Student: What are the two sequences?

Tutor: The target is a DUF86 domain-containing protein from Reyranella sp.: MRRSRSIDLLQDILDFIDRIEAWSPNAAVRDSDVDEKTLYAVLHALQHIGEAISRLPKDVTDLAPEIPWARIRAMRNLIAHDYAGVDATIVWKTVRERLPELRISVMSMIDRLGQD

The starting antibody Fv is: VH: DVQLQESGPSLVKPSQTLSLTCSVTGDSIRYIHPSWIRKFPGNRLEYMGYVRRRGFTFYNPSLKSRISITRDTSKNQYYLDLNSVTTEDTATYYCANFIRYYWGQGTLVTVSA VL: DIVLTQSPATLSVTPGNSVSLSCRASQSVRVGLHWYQQKSHESPRLLIKYASIRESGIPSRFRGRGRGTRFRLSINSVETEDFGMYFCQQSFGLPFTFGGGTKLEIK

Student: Where is the site?

Tutor: It is largely helical, spanning target residues Asp8 to Ala22 and Arg96 to Gln115. Binder residues carry VH or VL, numbered sequentially along each chain; all others are the target's. Every structure and binding effect here comes from a model, with nothing measured. Each round is compared with the reference, the best design so far.

Student: Does VL F92L improve complementarity?

Tutor: No, predicted binding is unchanged, so the reference stays. In CDR-L3, leucine keeps phenylalanine's packing on Pro100 and Ile104 and its backbone hydrogen bond to Arg103. The ring seems dispensable.

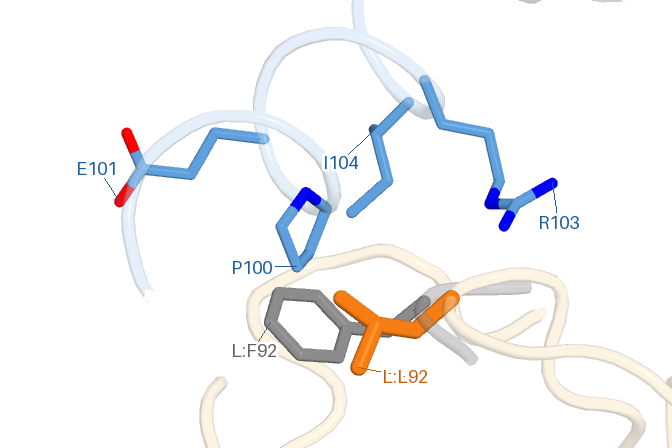
VL F92L near Pro100, Glu101, Arg103 and Ile104, with the old side chain gray, the new orange and target residues blue. Here and below, any dashes link polar atoms that lie close in one sampled model; a bond that most other predictions lack is treated as absent in the text.

Student: Is the VL S91I version a better binder?

Tutor: Yes, it is predicted to be, and it becomes the reference. Serine only grazes Arg103 and Ile104, whereas isoleucine packs against Met107, probably giving that greasy side chain a suitable partner. VH Arg52 also shifts its salt bridge from Asp15 to Asp18.

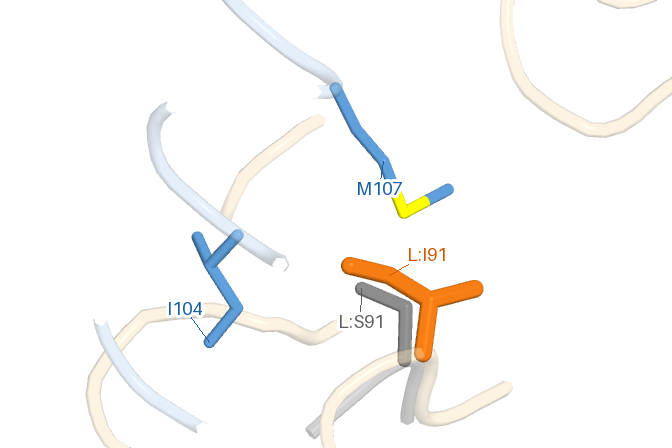
VL S91I with Ile104 and Met107.

Student: Can VH R53I be regarded as beneficial?

Tutor: No, it is modelled as detrimental and is dropped. This CDR-H2 arginine forms salt bridges with Asp8 and Asp12; isoleucine makes no lasting contact, and VL Ile91 loses its hold on Met107. A branched hydrophobic group may sit poorly beside those acids.

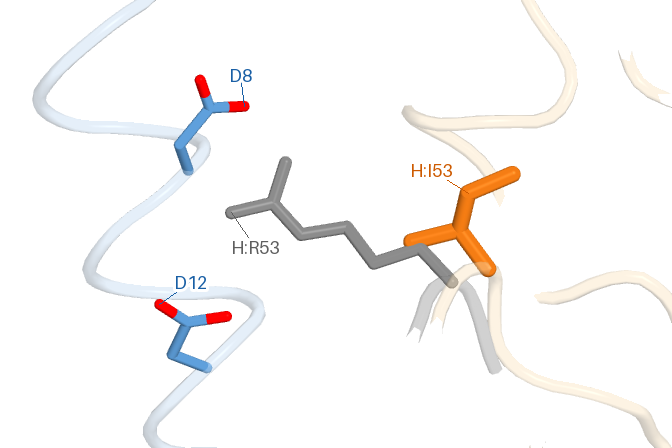
VH R53I with Asp8 and Asp12.

Student: Tell me whether VL F92N leaves binding better or worse.

Tutor: Better, by prediction, so it is carried forward. Asparagine keeps the backbone bond to Arg103 but gives up the packing on Pro100 and Ile104. VL Arg30 moves onto those residues, losing its Glu101 salt bridge. Perhaps the small polar side chain makes room for it.

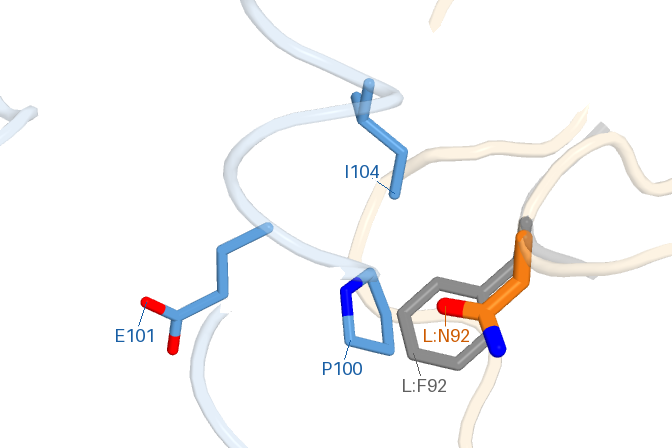
VL F92N with Pro100, Glu101 and Ile104.

Student: Which binds more tightly, VL Y50F or the reference?

Tutor: Neither in the model, so tyrosine stays. Both CDR-L2 rings lie against Ile104 and Ser108. Phenylalanine loses the hydrogen bond to the Ser108 backbone but adds contact with Met107, plausibly an even trade.

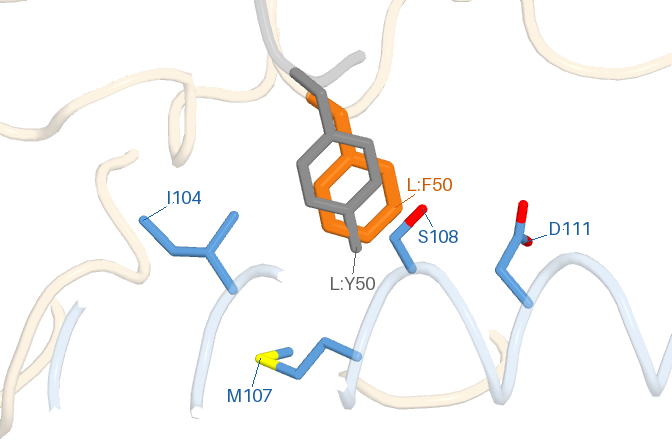
VL Y50F with Ile104, Met107, Ser108 and Asp111.

Student: Say whether VL N92D raises binding.

Tutor: It doesn't; predicted binding falls sharply, and asparagine stays. Aspartate keeps the backbone bond to Arg103 and touches Ile104, while VL Ile91 loses contact with Ile104. The two side chains are nearly the same shape, so the likely cost is a negative charge against a hydrophobic patch.

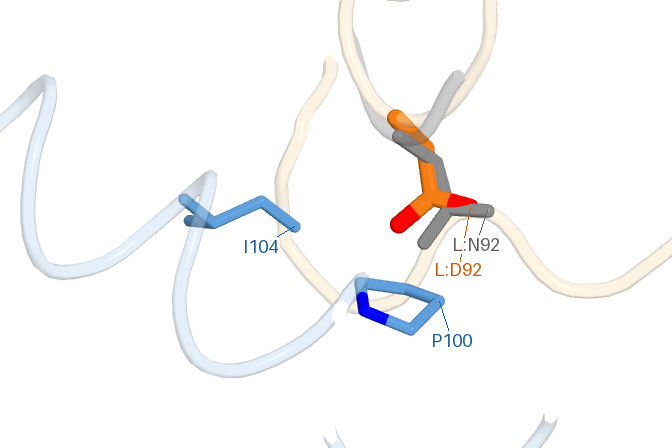
VL N92D with Pro100 and Ile104.

Student: Does VH Y50A + R54S improve complementarity?

Tutor: Yes, computed binding improves, and both substitutions enter the reference. VH Ala50 loses tyrosine's hydrogen bond to Asp18. VH Ser54 trades arginine's Asp12 salt bridge for hydrogen bonds to Asp15 and Arg19, and VL Phe96 now packs on Arg103. Smaller side chains may let CDR-H2 settle better, but neither substitution can be credited alone.

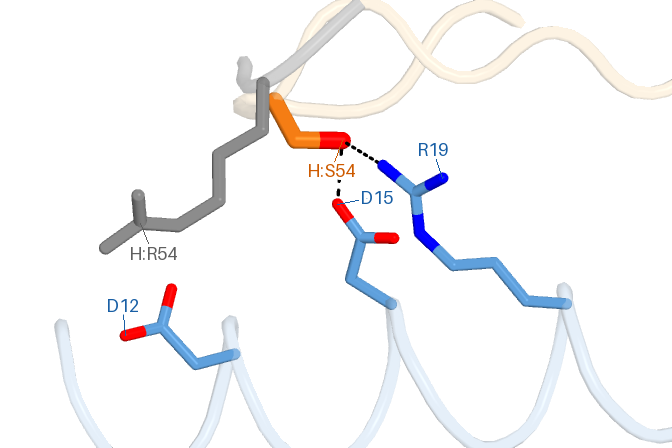
VH R54S with Asp12, Asp15 and Arg19.

Student: Is VL L94I the better binder?

Tutor: No, they are predicted to be on par, and leucine stays. Both pack against Asp18. Isoleucine adds packing and a backbone hydrogen bond with Glu21, to no evident benefit.

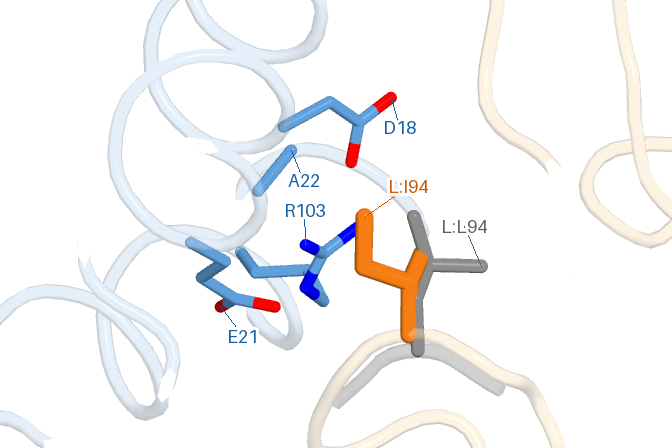
VL L94I with Asp18, Glu21, Ala22 and Arg103.

Student: Is VL R30F beneficial?

Tutor: No, it is predicted to be highly detrimental, so it is discarded. This CDR-L1 arginine lies along Pro100, Glu101 and Ile104 and hydrogen-bonds to the Glu97 backbone. Phenylalanine retains only the Glu101 and Ile104 contacts. The spot seems to need a long side chain with a hydrogen-bonding tip.

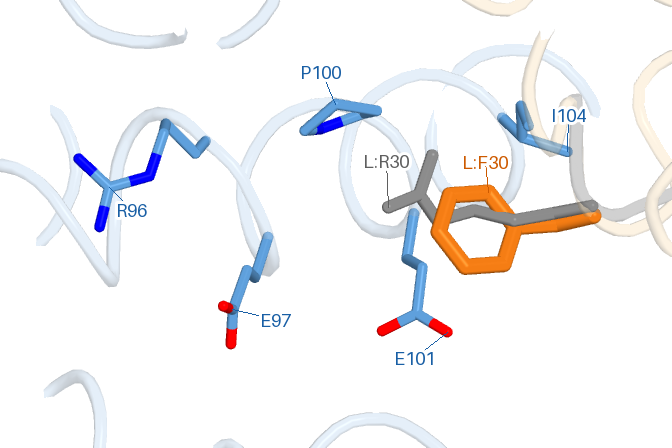
VL R30F with Arg96, Glu97, Pro100, Glu101 and Ile104.

Student: Does VH R53S leave binding better or worse?

Tutor: Neither; modelled binding is about equal, and arginine stays. Serine loses the Asp8 and Asp12 salt bridges and the packing on Asp8 and Gln11. Lost salt bridges alone therefore may not explain isoleucine's penalty; its greasy bulk could matter, though the reference has changed since.

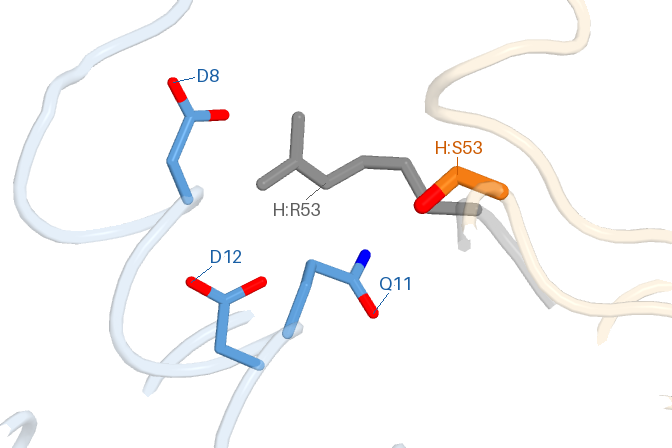
VH R53S with Asp8, Gln11 and Asp12.

Student: Compare VH Y31S with the reference: which binds more tightly?

Tutor: Their predictions look equivalent, so tyrosine remains. In CDR-H1 it merely brushes Asp8 and Gln11, and serine brushes Ile7 and Gln11, so there is apparently little to lose.

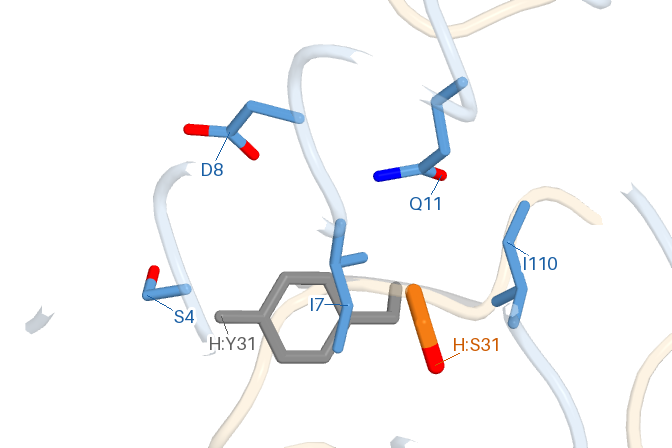
VH Y31S with Ser4, Ile7, Asp8, Gln11 and Ile110.

Student: Does VH R52L + VL I91Q raise binding?

Tutor: It doesn't; it greatly lowers predicted binding, and neither is kept. The binder adopts a different pose. VH Leu52 lands on Glu101 and Ile104, far from arginine's partners Asp15 and Asp18. VL Gln91 makes a backbone bond to Arg103 in place of packing on Ile104 and Met107. Either loss, or both, could be responsible.

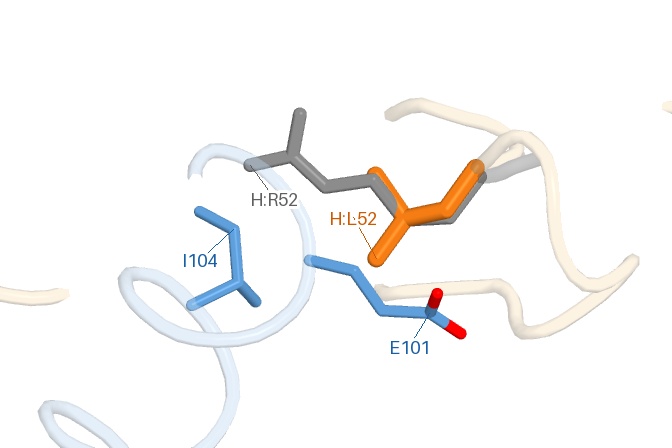
VH R52L with Glu101 and Ile104, the old binder overlaid on the new pose.

Student: Does VL N92D improve complementarity in the present reference?

Tutor: No, computed binding again worsens markedly, and asparagine stays. It now touches the target only lightly. Aspartate makes a backbone bond to Arg103, but VL Arg30 loses its bond to Glu97. The repeat supports the idea that negative charge is unwelcome here.

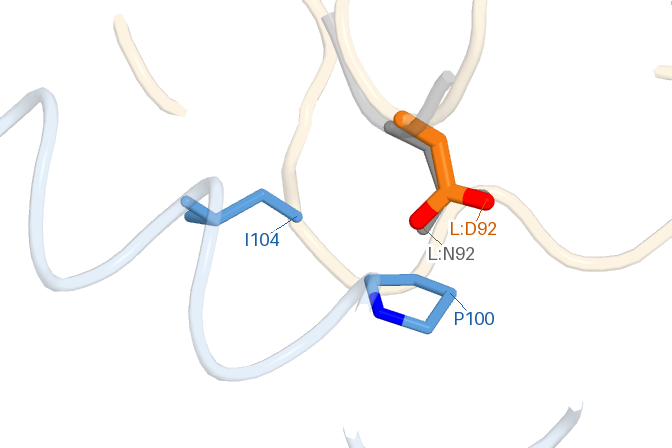
VL N92D with Pro100 and Ile104.

Student: Is VL F96Y a better binder?

Tutor: No, the model puts them level, so phenylalanine stays. Both CDR-L3 rings pack on Met107. Tyrosine replaces packing on Arg103 with a hydrogen bond, seemingly of similar worth.

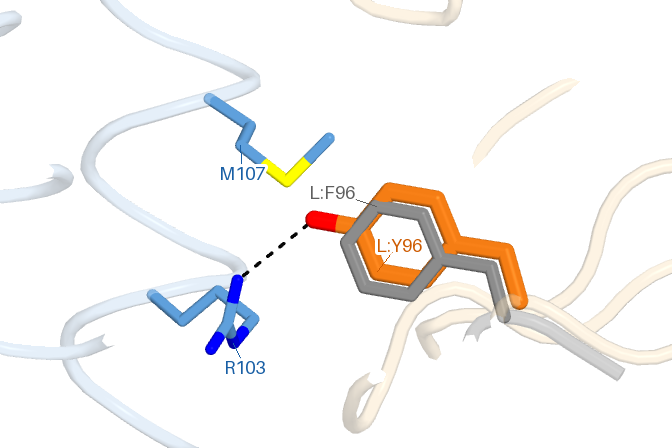
VL F96Y with Arg103 and Met107.

Student: Can VH R52Y + F98M be considered beneficial?

Tutor: No, the pair is predicted to be inconsequential and is not kept. VH Tyr52 still packs on Asp15 and hydrogen-bonds to Asp18, giving up the salt bridge but also removing a positive charge near Arg103. VH Met98, like phenylalanine, hardly reaches Met107. VH Arg100 gains an Asp111 salt bridge while VL Phe96 loses Arg103, so effects may cancel.

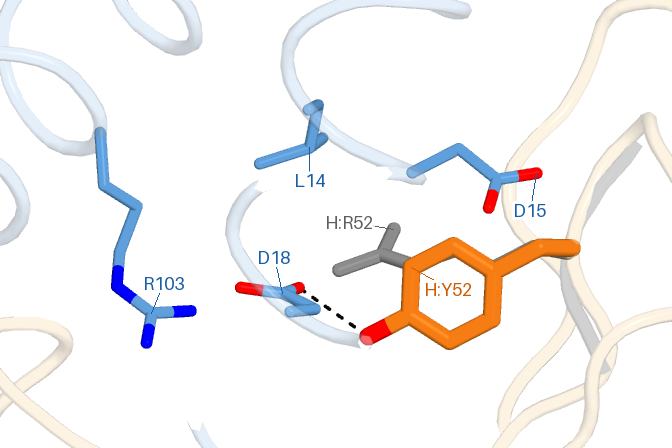
VH R52Y with Leu14, Asp15, Asp18 and Arg103.

Student: Tell me whether VL G32E makes binding better or worse.

Tutor: Much worse, by prediction, so glycine stays. It sits in CDR-L1, just touching Ile104. With glutamate the model finds no reliable pose, so the new contacts are unknown. A bulky acid may simply not fit there.

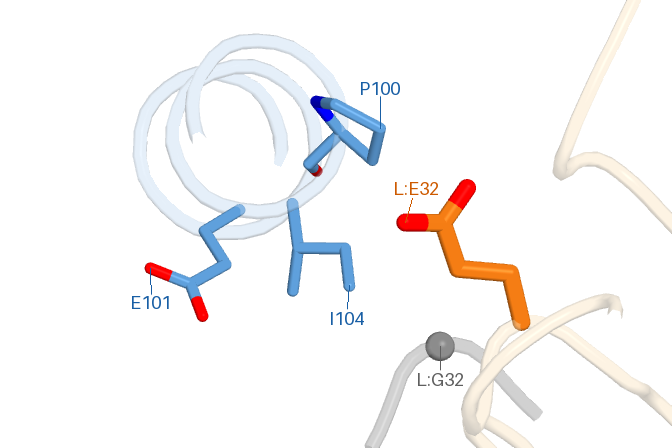
VL G32E with Pro100, Glu101 and Ile104.

Student: Which binds more tightly, VH Y101L or the reference?

Tutor: Neither, as modelled, and tyrosine stays. This CDR-H3 residue only skims Asp111, and leucine makes no consistent contact, suggesting a peripheral position.

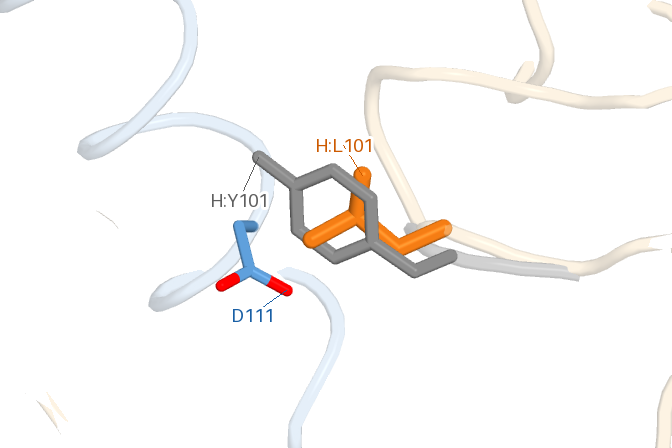
VH Y101L with Asp111.

Student: Which design is best overall?

Tutor: The one carrying VH Y50A + R54S and VL S91I + F92N. It is predicted to bind far better than the start, with a confidently modelled interface: VH: DVQLQESGPSLVKPSQTLSLTCSVTGDSIRYIHPSWIRKFPGNRLEYMGAVRRSGFTFYNPSLKSRISITRDTSKNQYYLDLNSVTTEDTATYYCANFIRYYWGQGTLVTVSA VL: DIVLTQSPATLSVTPGNSVSLSCRASQSVRVGLHWYQQKSHESPRLLIKYASIRESGIPSRFRGRGRGTRFRLSINSVETEDFGMYFCQQINGLPFTFGGGTKLEIK

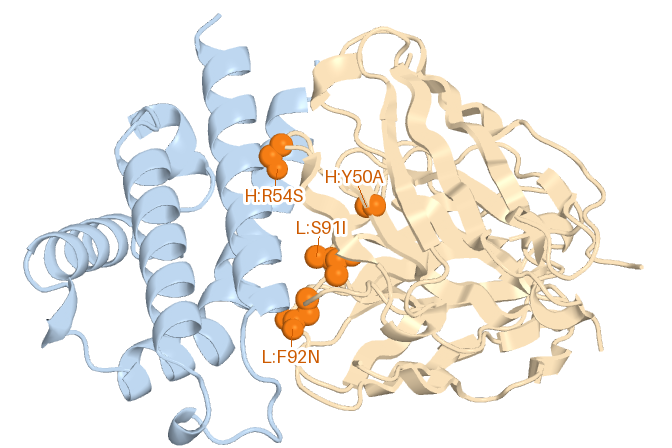
The final complex, with the target pale blue, the binder pale orange and side chains that differ from the start as orange spheres.

Student: What does this target want from a binder?

Tutor: The predictions favor hydrophobic cover for Ile104 and Met107, supplied by VL Ile91 and rings at VL 50 and 96. Beside that patch, they favor arginine at VL 30 reaching the Glu97 backbone, neutral asparagine at VL 92 and glycine at VL 32.

On the other helix, they favor a hydrogen-bond donor for Asp18 at VH 52, with the small pair VH Ala50 and Ser54. VH Arg53 pairs with Asp8 and Asp12, though serine does as well. VH Phe56 and Ile99, and the VL Lys49 salt bridge to Asp111, also contribute contacts but are never varied.

The predictions argue against acids at VL 32 or 92, phenylalanine at VL 30, isoleucine at VH 53, and giving up the Asp18 bond at VH 52 together with the hydrophobic side chain at VL 91.